# Mutating a nanobody against a bacterial FeS cluster biogenesis protein

The target is a bacterial protein containing an iron-sulfur (FeS) cluster biogenesis domain. Its site combines an acidic helical stretch with neighbouring strands that carry hydrophobic side chains.

Target sequence: MVTITSKAASELRDIAAGENRQIVSLRIAAVRTHCMGGRGYTYRVEFEDSPAANDEISEHNGIKVYVDPASARYLKGAELDYIEALAETGFKINNPNVIAKCPCGHHDIFE

Starting nanobody: QVQLVESGGGLVQAGGSLRLSCVVSGSVDNVLRMGWYRQAPGKQRELVAAIGSLGNTRYVDSVKGRFTISKDNAKKTVYLQMNSLKPEDTADYFCNLLPSLSQPRGVWGQGTQVTVSS

Structure prediction before any mutation:
Amino acid sequence: MVTITSKAASELRDIAAGENRQIVSLRIAAVRTHCMGGRGYTYRVEFEDSPAANDEISEHNGIKVYVDPASARYLKGAELDYIEALAETGFKINNPNVIAKCPCGHHDIFE
Amino acid sequence: QVQLVESGGGLVQAGGSLRLSCVVSGSVDNVLRMGWYRQAPGKQRELVAAIGSLGNTRYVDSVKGRFTISKDNAKKTVYLQMNSLKPEDTADYFCNLLPSLSQPRGVWGQGTQVTVSS
């Protein structure tokens, strides 16, 4: 299950209103990259109105989240947060399943 | 690379007006939201105003009715019109660009100082 902080939910609703979306539903995926021979993953977070077949579906702080089966094992217990720091502002996935970072510093390794 | 350059800050008397500009340079694939933030000495940075991709706006309560955020896509510029300025509006003002929901990094400008004297 992916959780969403109240701060992230508030920011998502504001962004959705700016996109003329009344219902806030997300697809969150862990996506392979070419980093480390395909062992490095990044995340994709996008508004998506409808679930696909076999999605893991959850709802937290009024936001529905769809996770495809391939991503679900990597995102178990992950949290979507919104960071407002001097050096960094934006959405962040806090993922307890990560065991290492790629040498580039941008990608997560799970196994 | 994307860079943001703010301008338009300065010293102004209470009740006066200033217009801040934020010029976006470089290549950016997507702009989900742009915003103005401010930080007074000893305080945390706070959102002042934001504008979404469809032009919808959001303001912190303390500036509603006095500040207007707008954008000019042709000039790649976001503006903050600040009217009826008060001493408590004194701060460094920073432009921010949020490209997507997937990236934790927003892009920040260097800031422009606004000082409102009584």

Numbering runs sequentially along each chain rather than by an antibody scheme. All structures and effects on binding are computed predictions, not measurements. Each round mutates the nanobody and is compared with the best design so far.

## The CDR loops across helix and strands

Round 1 is p.Arg58Met + p.Ser102Thr + p.Pro104Ser. Binder Arg58 forms salt bridges with target Glu11 and Asp14, Ser102 hydrogen-bonds to the target's Val45 backbone, and Pro104 rests on target Lys92. The predicted effect is negative. No reliable pose emerges; losing the positive charge may contribute.

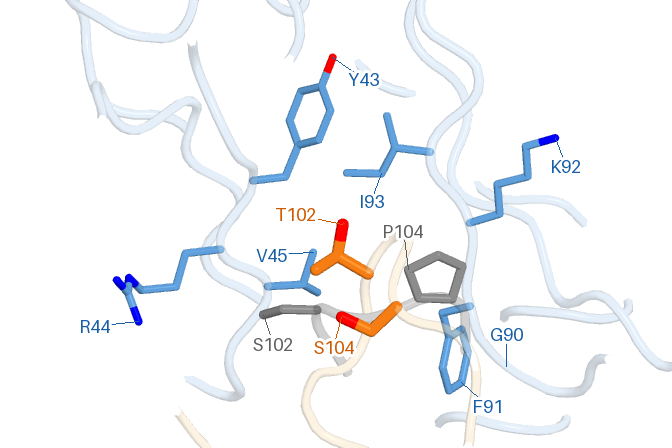
Mutations p.Ser102Thr + p.Pro104Ser near target Arg44, Val45 and Lys92, with old side chains gray, new ones orange and target residues blue. These views use one predicted model apiece and draw its polar contacts as dashes; the text goes by what most predictions agree on, which may be fewer bonds.

Round 2 brings p.Leu32Val + p.Arg33Lys + p.Arg58Thr + p.Leu101Val. Binder Leu32 touches target Ile15, both arginines pair with target Glu11, and Leu101 nestles among target Leu12, Val45, Glu46, Phe47 and Phe91. The modelled interaction gets weaker. The pose is uncertain, perhaps because shorter side chains cannot reach these partners.

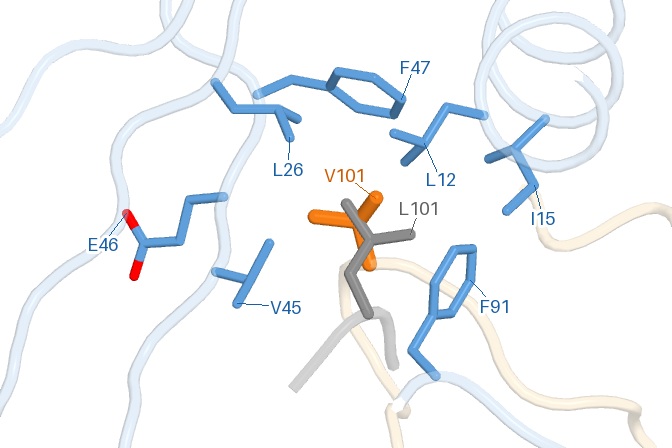
Mutation p.Leu101Val among target Leu12, Val45, Phe47 and Phe91.

Round 3, p.Arg33Gly + p.Leu98Phe + p.Leu101Phe, replaces binder Arg33, which also hydrogen-bonds to target Tyr82, the pocket-filling Leu101, and Leu98, which grazes target Ile15, Gly90 and Phe91. Here the predicted effect is negative, with no dependable pose. Lost charge or aromatic crowding could be responsible.

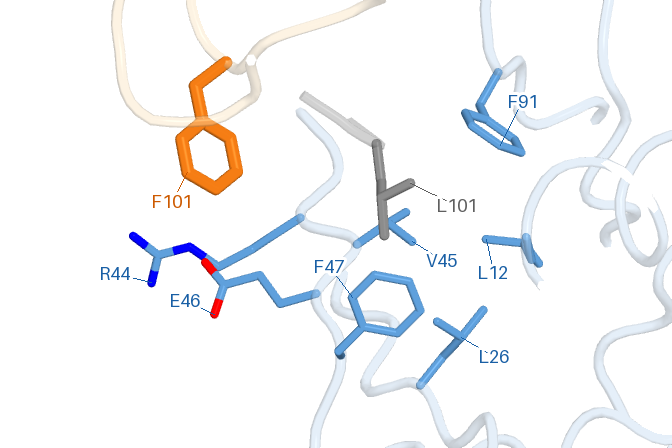
Mutation p.Leu101Phe, overlaid on the earlier pose, near target Leu12, Phe47 and Phe91.

Round 4 tests p.Arg33His + p.Leu98Pro + p.Gln103His. Binder Arg33 holds target Glu11 and Tyr82, while Leu98 and Gln103 brush target Gly90 and Phe91. The modelled interaction weakens and the placement is unclear. Histidine is short and mostly neutral, and proline may distort CDR3. The starting design stays.

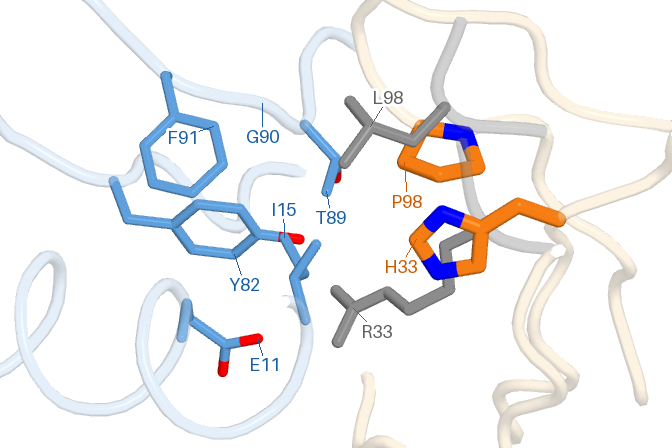
Mutations p.Arg33His + p.Leu98Pro, overlaid on the earlier pose, near target Glu11, Tyr82 and Phe91.

## CDR2 at the helix, CDR3 at the strands

Round 5 makes p.Leu54Glu, where the binder's leucine lies against target Glu19. The predicted effect is strongly positive, and the mutation is kept. Glu54 packs on the same residue, so local chemistry does not explain the gain. CDR3 may settle differently: binder Gln103 now hydrogen-bonds to target Thr42 and the Tyr43 backbone, and Pro104 reaches target Gly90.

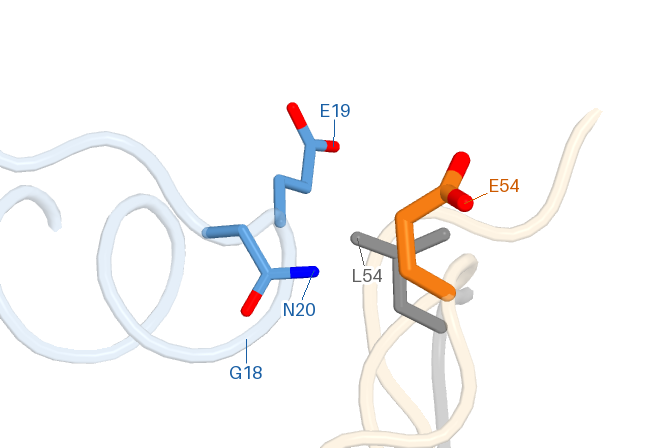
Mutation p.Leu54Glu beside target Gly18, Glu19 and Asn20.

Round 6 is p.Arg58Lys. The binder's arginine now packs on target Asp14, forms a salt bridge with it and hydrogen-bonds to its backbone. The modelled interaction gets much weaker. Lysine keeps the packing and salt bridge but loses the backbone bond, and binder Arg33 releases target Asp14 and Tyr82. In this setting, arginine's branched tip may support a wider network.

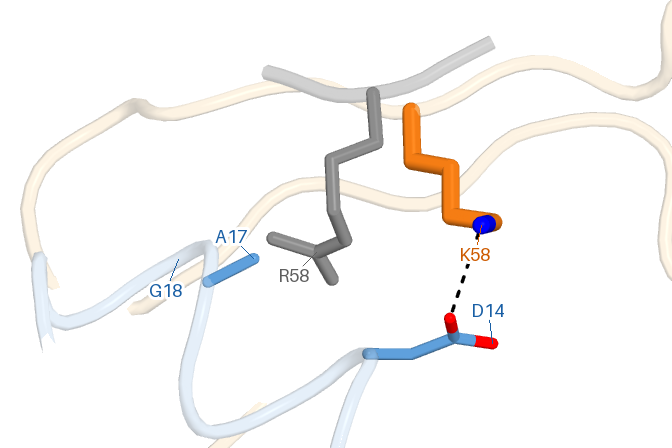
Mutation p.Arg58Lys near target Asp14, Ala17 and Gly18.

Round 7 combines p.Leu98Ser + p.Ser102Ala + p.Gly106Gln. Binder Leu98 packs on target Ile15 and Phe91, Ser102 meets target Arg44 and Val45, and Gly106 bonds backbone to backbone with target Thr89. A large negative effect is predicted, without a trustworthy pose. Any of these three contact points could have suffered.

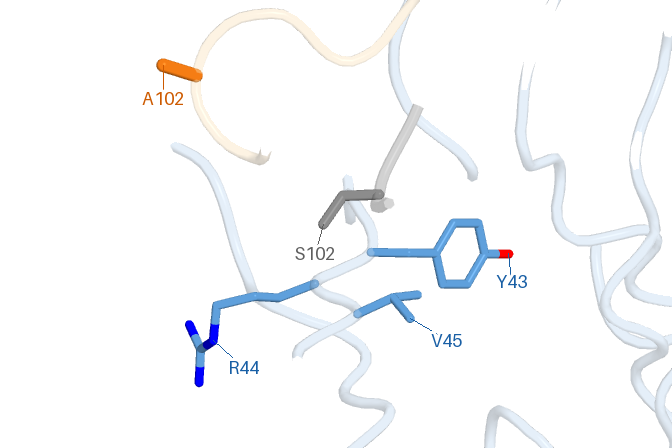
Mutation p.Ser102Ala, overlaid on the earlier pose, beside target Tyr43, Arg44 and Val45.

Round 8 introduces p.Leu32Trp + p.Gly55Asn + p.Ser102Glu. Binder Leu32 and Gly55 skim the target helix, and Ser102 bonds to the target's Val45 backbone. The modelled interaction becomes far weaker. The nanobody shifts, Trp32 and Asn55 find no steady partner, and Glu102 lands near target Glu19, where like charges probably repel.

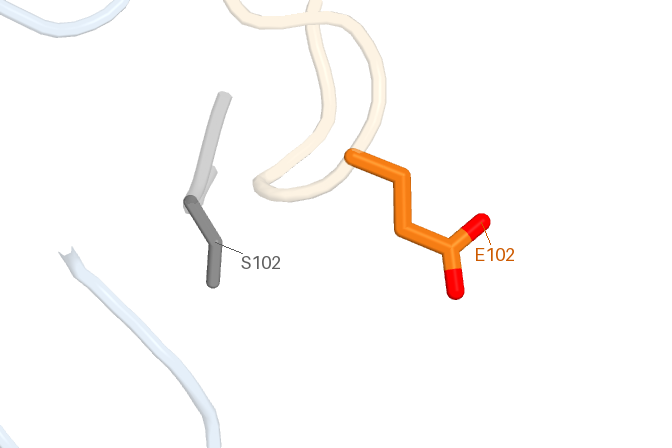
Mutation p.Ser102Glu, with the old binder overlaid on the variant's pose and no target residue near enough to draw.

Round 9 is p.Gly52Thr + p.Asn56Gly + p.Arg58Lys + p.Gln103Gly. Binder Gly52 grazes target Gly18, Asn56 bonds to target Ala17 and Asn20, Arg58 holds target Asp14, and Gln103 bonds to target Thr42 and Tyr43. The predicted effect is positive, and all four carry forward.

Binder Thr52 packs on and hydrogen-bonds to target Gly18 and Glu19, while Lys58 keeps the salt bridge. Binder Gly56 and Gly103 make backbone bonds with target Gly18 and Phe91 respectively, and framework Tyr37 gains target Glu84. A closer backbone fit may offset the lysine that was costly alone, though no single mutation can be credited.

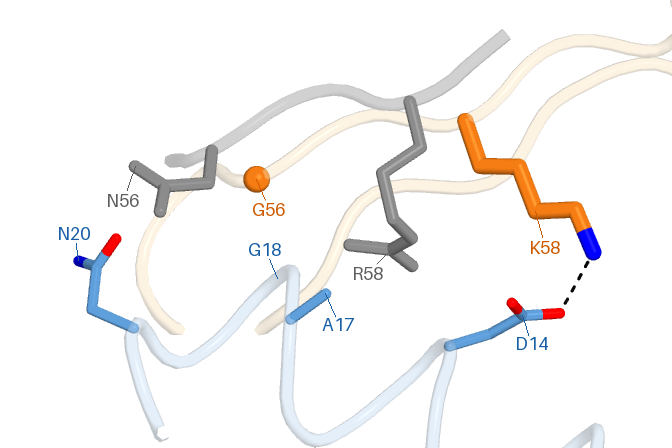
Mutations p.Asn56Gly + p.Arg58Lys near target Asp14, Ala17, Gly18 and Asn20.

## Around the target's Phe91 strand and Glu19

Round 10, p.Pro104Val, replaces a binder proline lying across target Glu88, Gly90, Phe91 and Lys92. The predicted effect is about neutral, so proline stays. Valine trades target Phe91 for Thr89, and binder Leu98 also loses Phe91. The similarly sized side chain seems to cover the surface about equally well.

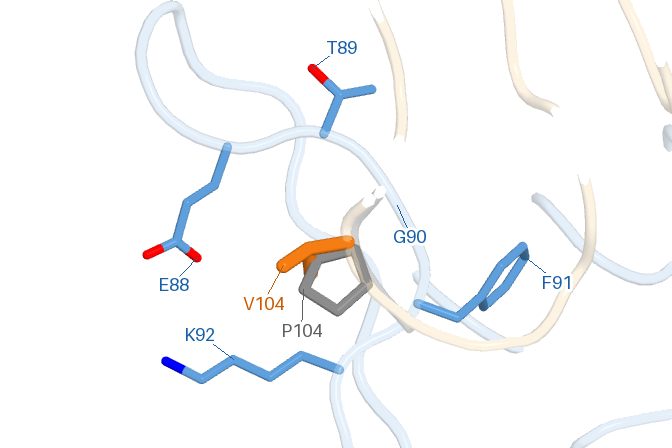
Mutation p.Pro104Val over target Glu88, Thr89, Gly90, Phe91 and Lys92.

In round 11, p.Gly103His alters the binder residue whose backbone bonds to that of target Phe91. The modelled interaction gets weaker. Histidine only brushes target Tyr43 and Phe91, and the bond disappears, suggesting that a side chain hinders this close approach.

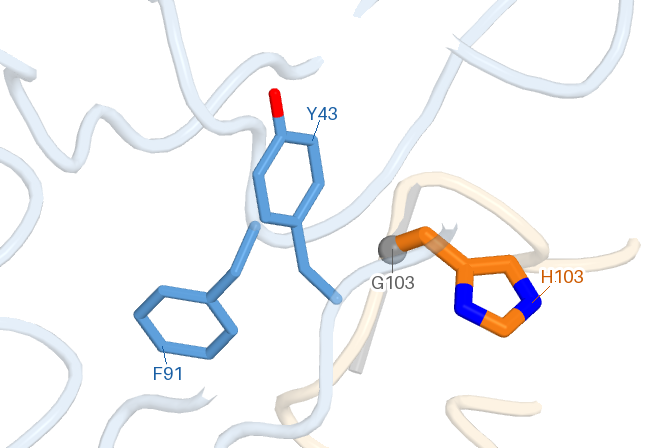
Mutation p.Gly103His near target Tyr43 and Phe91.

Round 12 applies p.Thr52Ile + p.Glu54Leu + p.Asn96Asp + p.Leu101Ile. Binder Thr52 and Glu54 engage target Glu19, Asn96 grazes target Thr89, and Leu101 fills its pocket. The predicted effect is strongly negative, and no credible pose results. Isoleucine lacks threonine's hydroxyl and branches differently from leucine; either could matter.

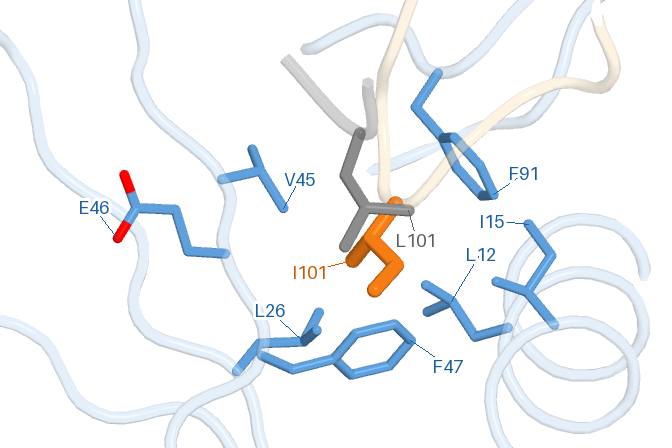
Mutation p.Leu101Ile, overlaid on the earlier pose, among target Leu12, Val45, Phe47 and Phe91.

Round 13 isolates p.Leu98Thr, at a binder leucine packed against target Phe91. The modelled interaction weakens sharply and the pose becomes unreliable. A shorter, polar side chain probably suits this hydrophobic spot poorly.

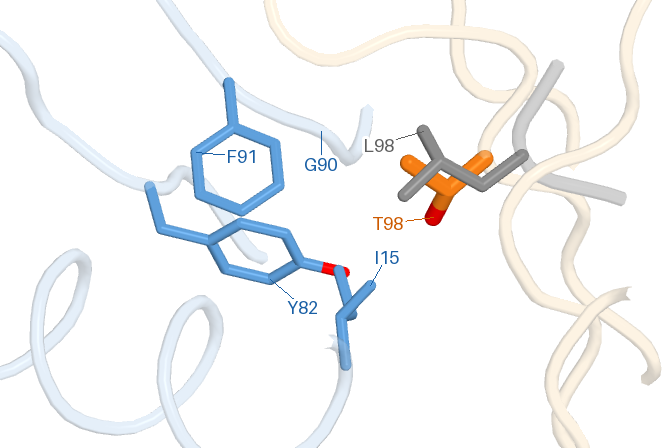
Mutation p.Leu98Thr near target Ile15, Tyr82, Gly90 and Phe91.

Round 14 is p.Glu54Leu + p.Pro104Leu + p.Arg105Asn. Binder Glu54 bonds through its backbone to target Glu19, close to that like charge. Binder Pro104 covers the strand, and Arg105 shares a backbone bond with target Thr89. The modelled interaction gets stronger, making this the best design so far.

Both backbone bonds survive, and binder Leu104 reaches target Ile83, although binder Ser53 loses one bond to target Glu19. Added packing and relieved repulsion may help, but given round 5, the preference at position 54 appears to depend on context.

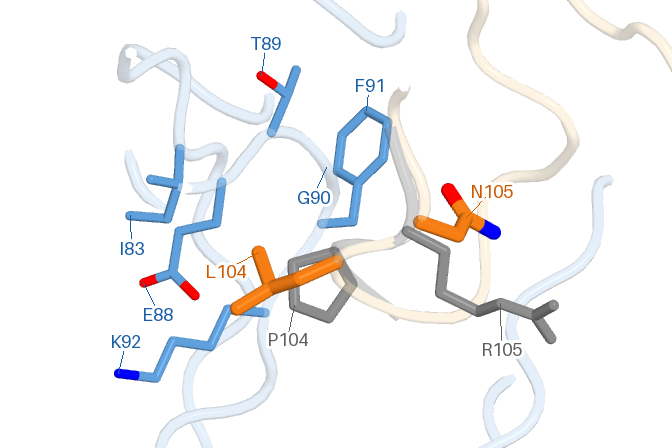
Mutations p.Pro104Leu + p.Arg105Asn near target Ile83, Glu88, Thr89 and Lys92.

Round 15 tests p.Leu98Phe alone, with the binder's leucine now lightly touching target Ile15, Gly90 and Phe91. The predicted effect is large and negative. Phenylalanine packs on target Tyr82 and Gly90, and binder Ser53 regains its bond, but Gly56 loses its hold on target Gly18. The bulkier ring may disturb the overall seating.

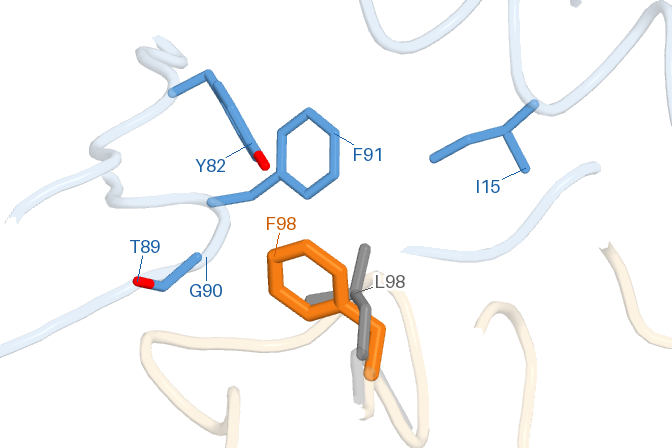
Mutation p.Leu98Phe near target Ile15, Tyr82, Gly90 and Phe91.

Round 16 makes p.Lys58Arg + p.Pro99Arg + p.Gly103Glu + p.Leu104Pro. Binder Lys58 pairs with target Asp14, Pro99 has no steady partner, Gly103 bonds to target Phe91, and Leu104 reaches target Ile83. The modelled interaction gets much weaker. Binder Arg58 keeps the salt bridge and Arg99 finds no partner, while the Gly103 bond and the Ile83 contact vanish. These losses plausibly contribute.

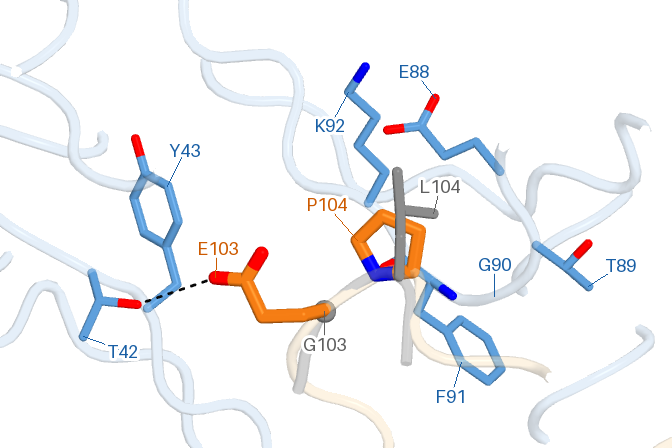
Mutations p.Gly103Glu + p.Leu104Pro near target Tyr43, Glu88, Phe91 and Lys92.

## The whole interface

The best design overall comes from round 14 and carries p.Gly52Thr + p.Asn56Gly + p.Arg58Lys + p.Gln103Gly + p.Pro104Leu + p.Arg105Asn. Its modelled interaction is far stronger than the starting design's, with a confidently predicted interface.

Final nanobody: QVQLVESGGGLVQAGGSLRLSCVVSGSVDNVLRMGWYRQAPGKQRELVAAITSLGGTKYVDSVKGRFTISKDNAKKTVYLQMNSLKPEDTADYFCNLLPSLSGLNGVWGQGTQVTVSS

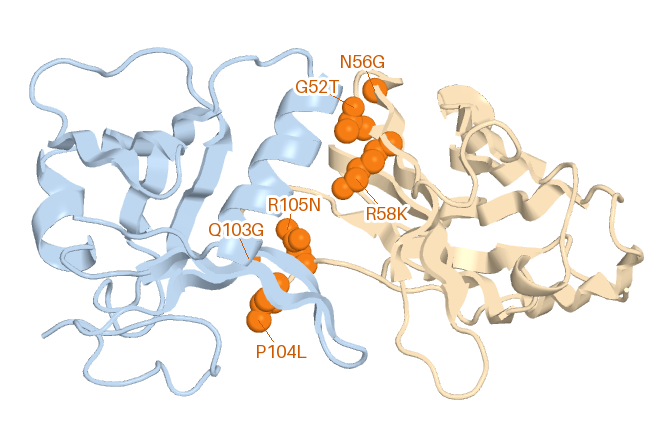
The final complex, with the target pale blue, the binder pale orange and side chains differing from the start shown as orange spheres.

Along the helix, the predictions favor positive charges at binder positions 33 and 58, facing target Glu11 and Asp14. They also favor a hydroxyl-bearing Thr52 alongside Gly56, bonding to target Gly18 and Glu19.

At the strands, they favor binder Leu101 in the pocket around target Phe47 and Phe91, Ser102 against the target's Val45 backbone, and a nonpolar residue at binder position 104. Binder Gly103, Asn105 and Gly106 supply backbone bonds to target Phe91 and Thr89, supported by framework Tyr37 and Trp108.

The clearest predicted things to avoid are a small polar or bulky aromatic replacement for binder Leu98, despite its modest contacts, and a large side chain in place of Gly103. Every variant altering binder Arg33, Leu101 or Ser102 also fares worse, though none is tested alone. Choices at binder positions 54 and 58 are best judged together with the rest of the design.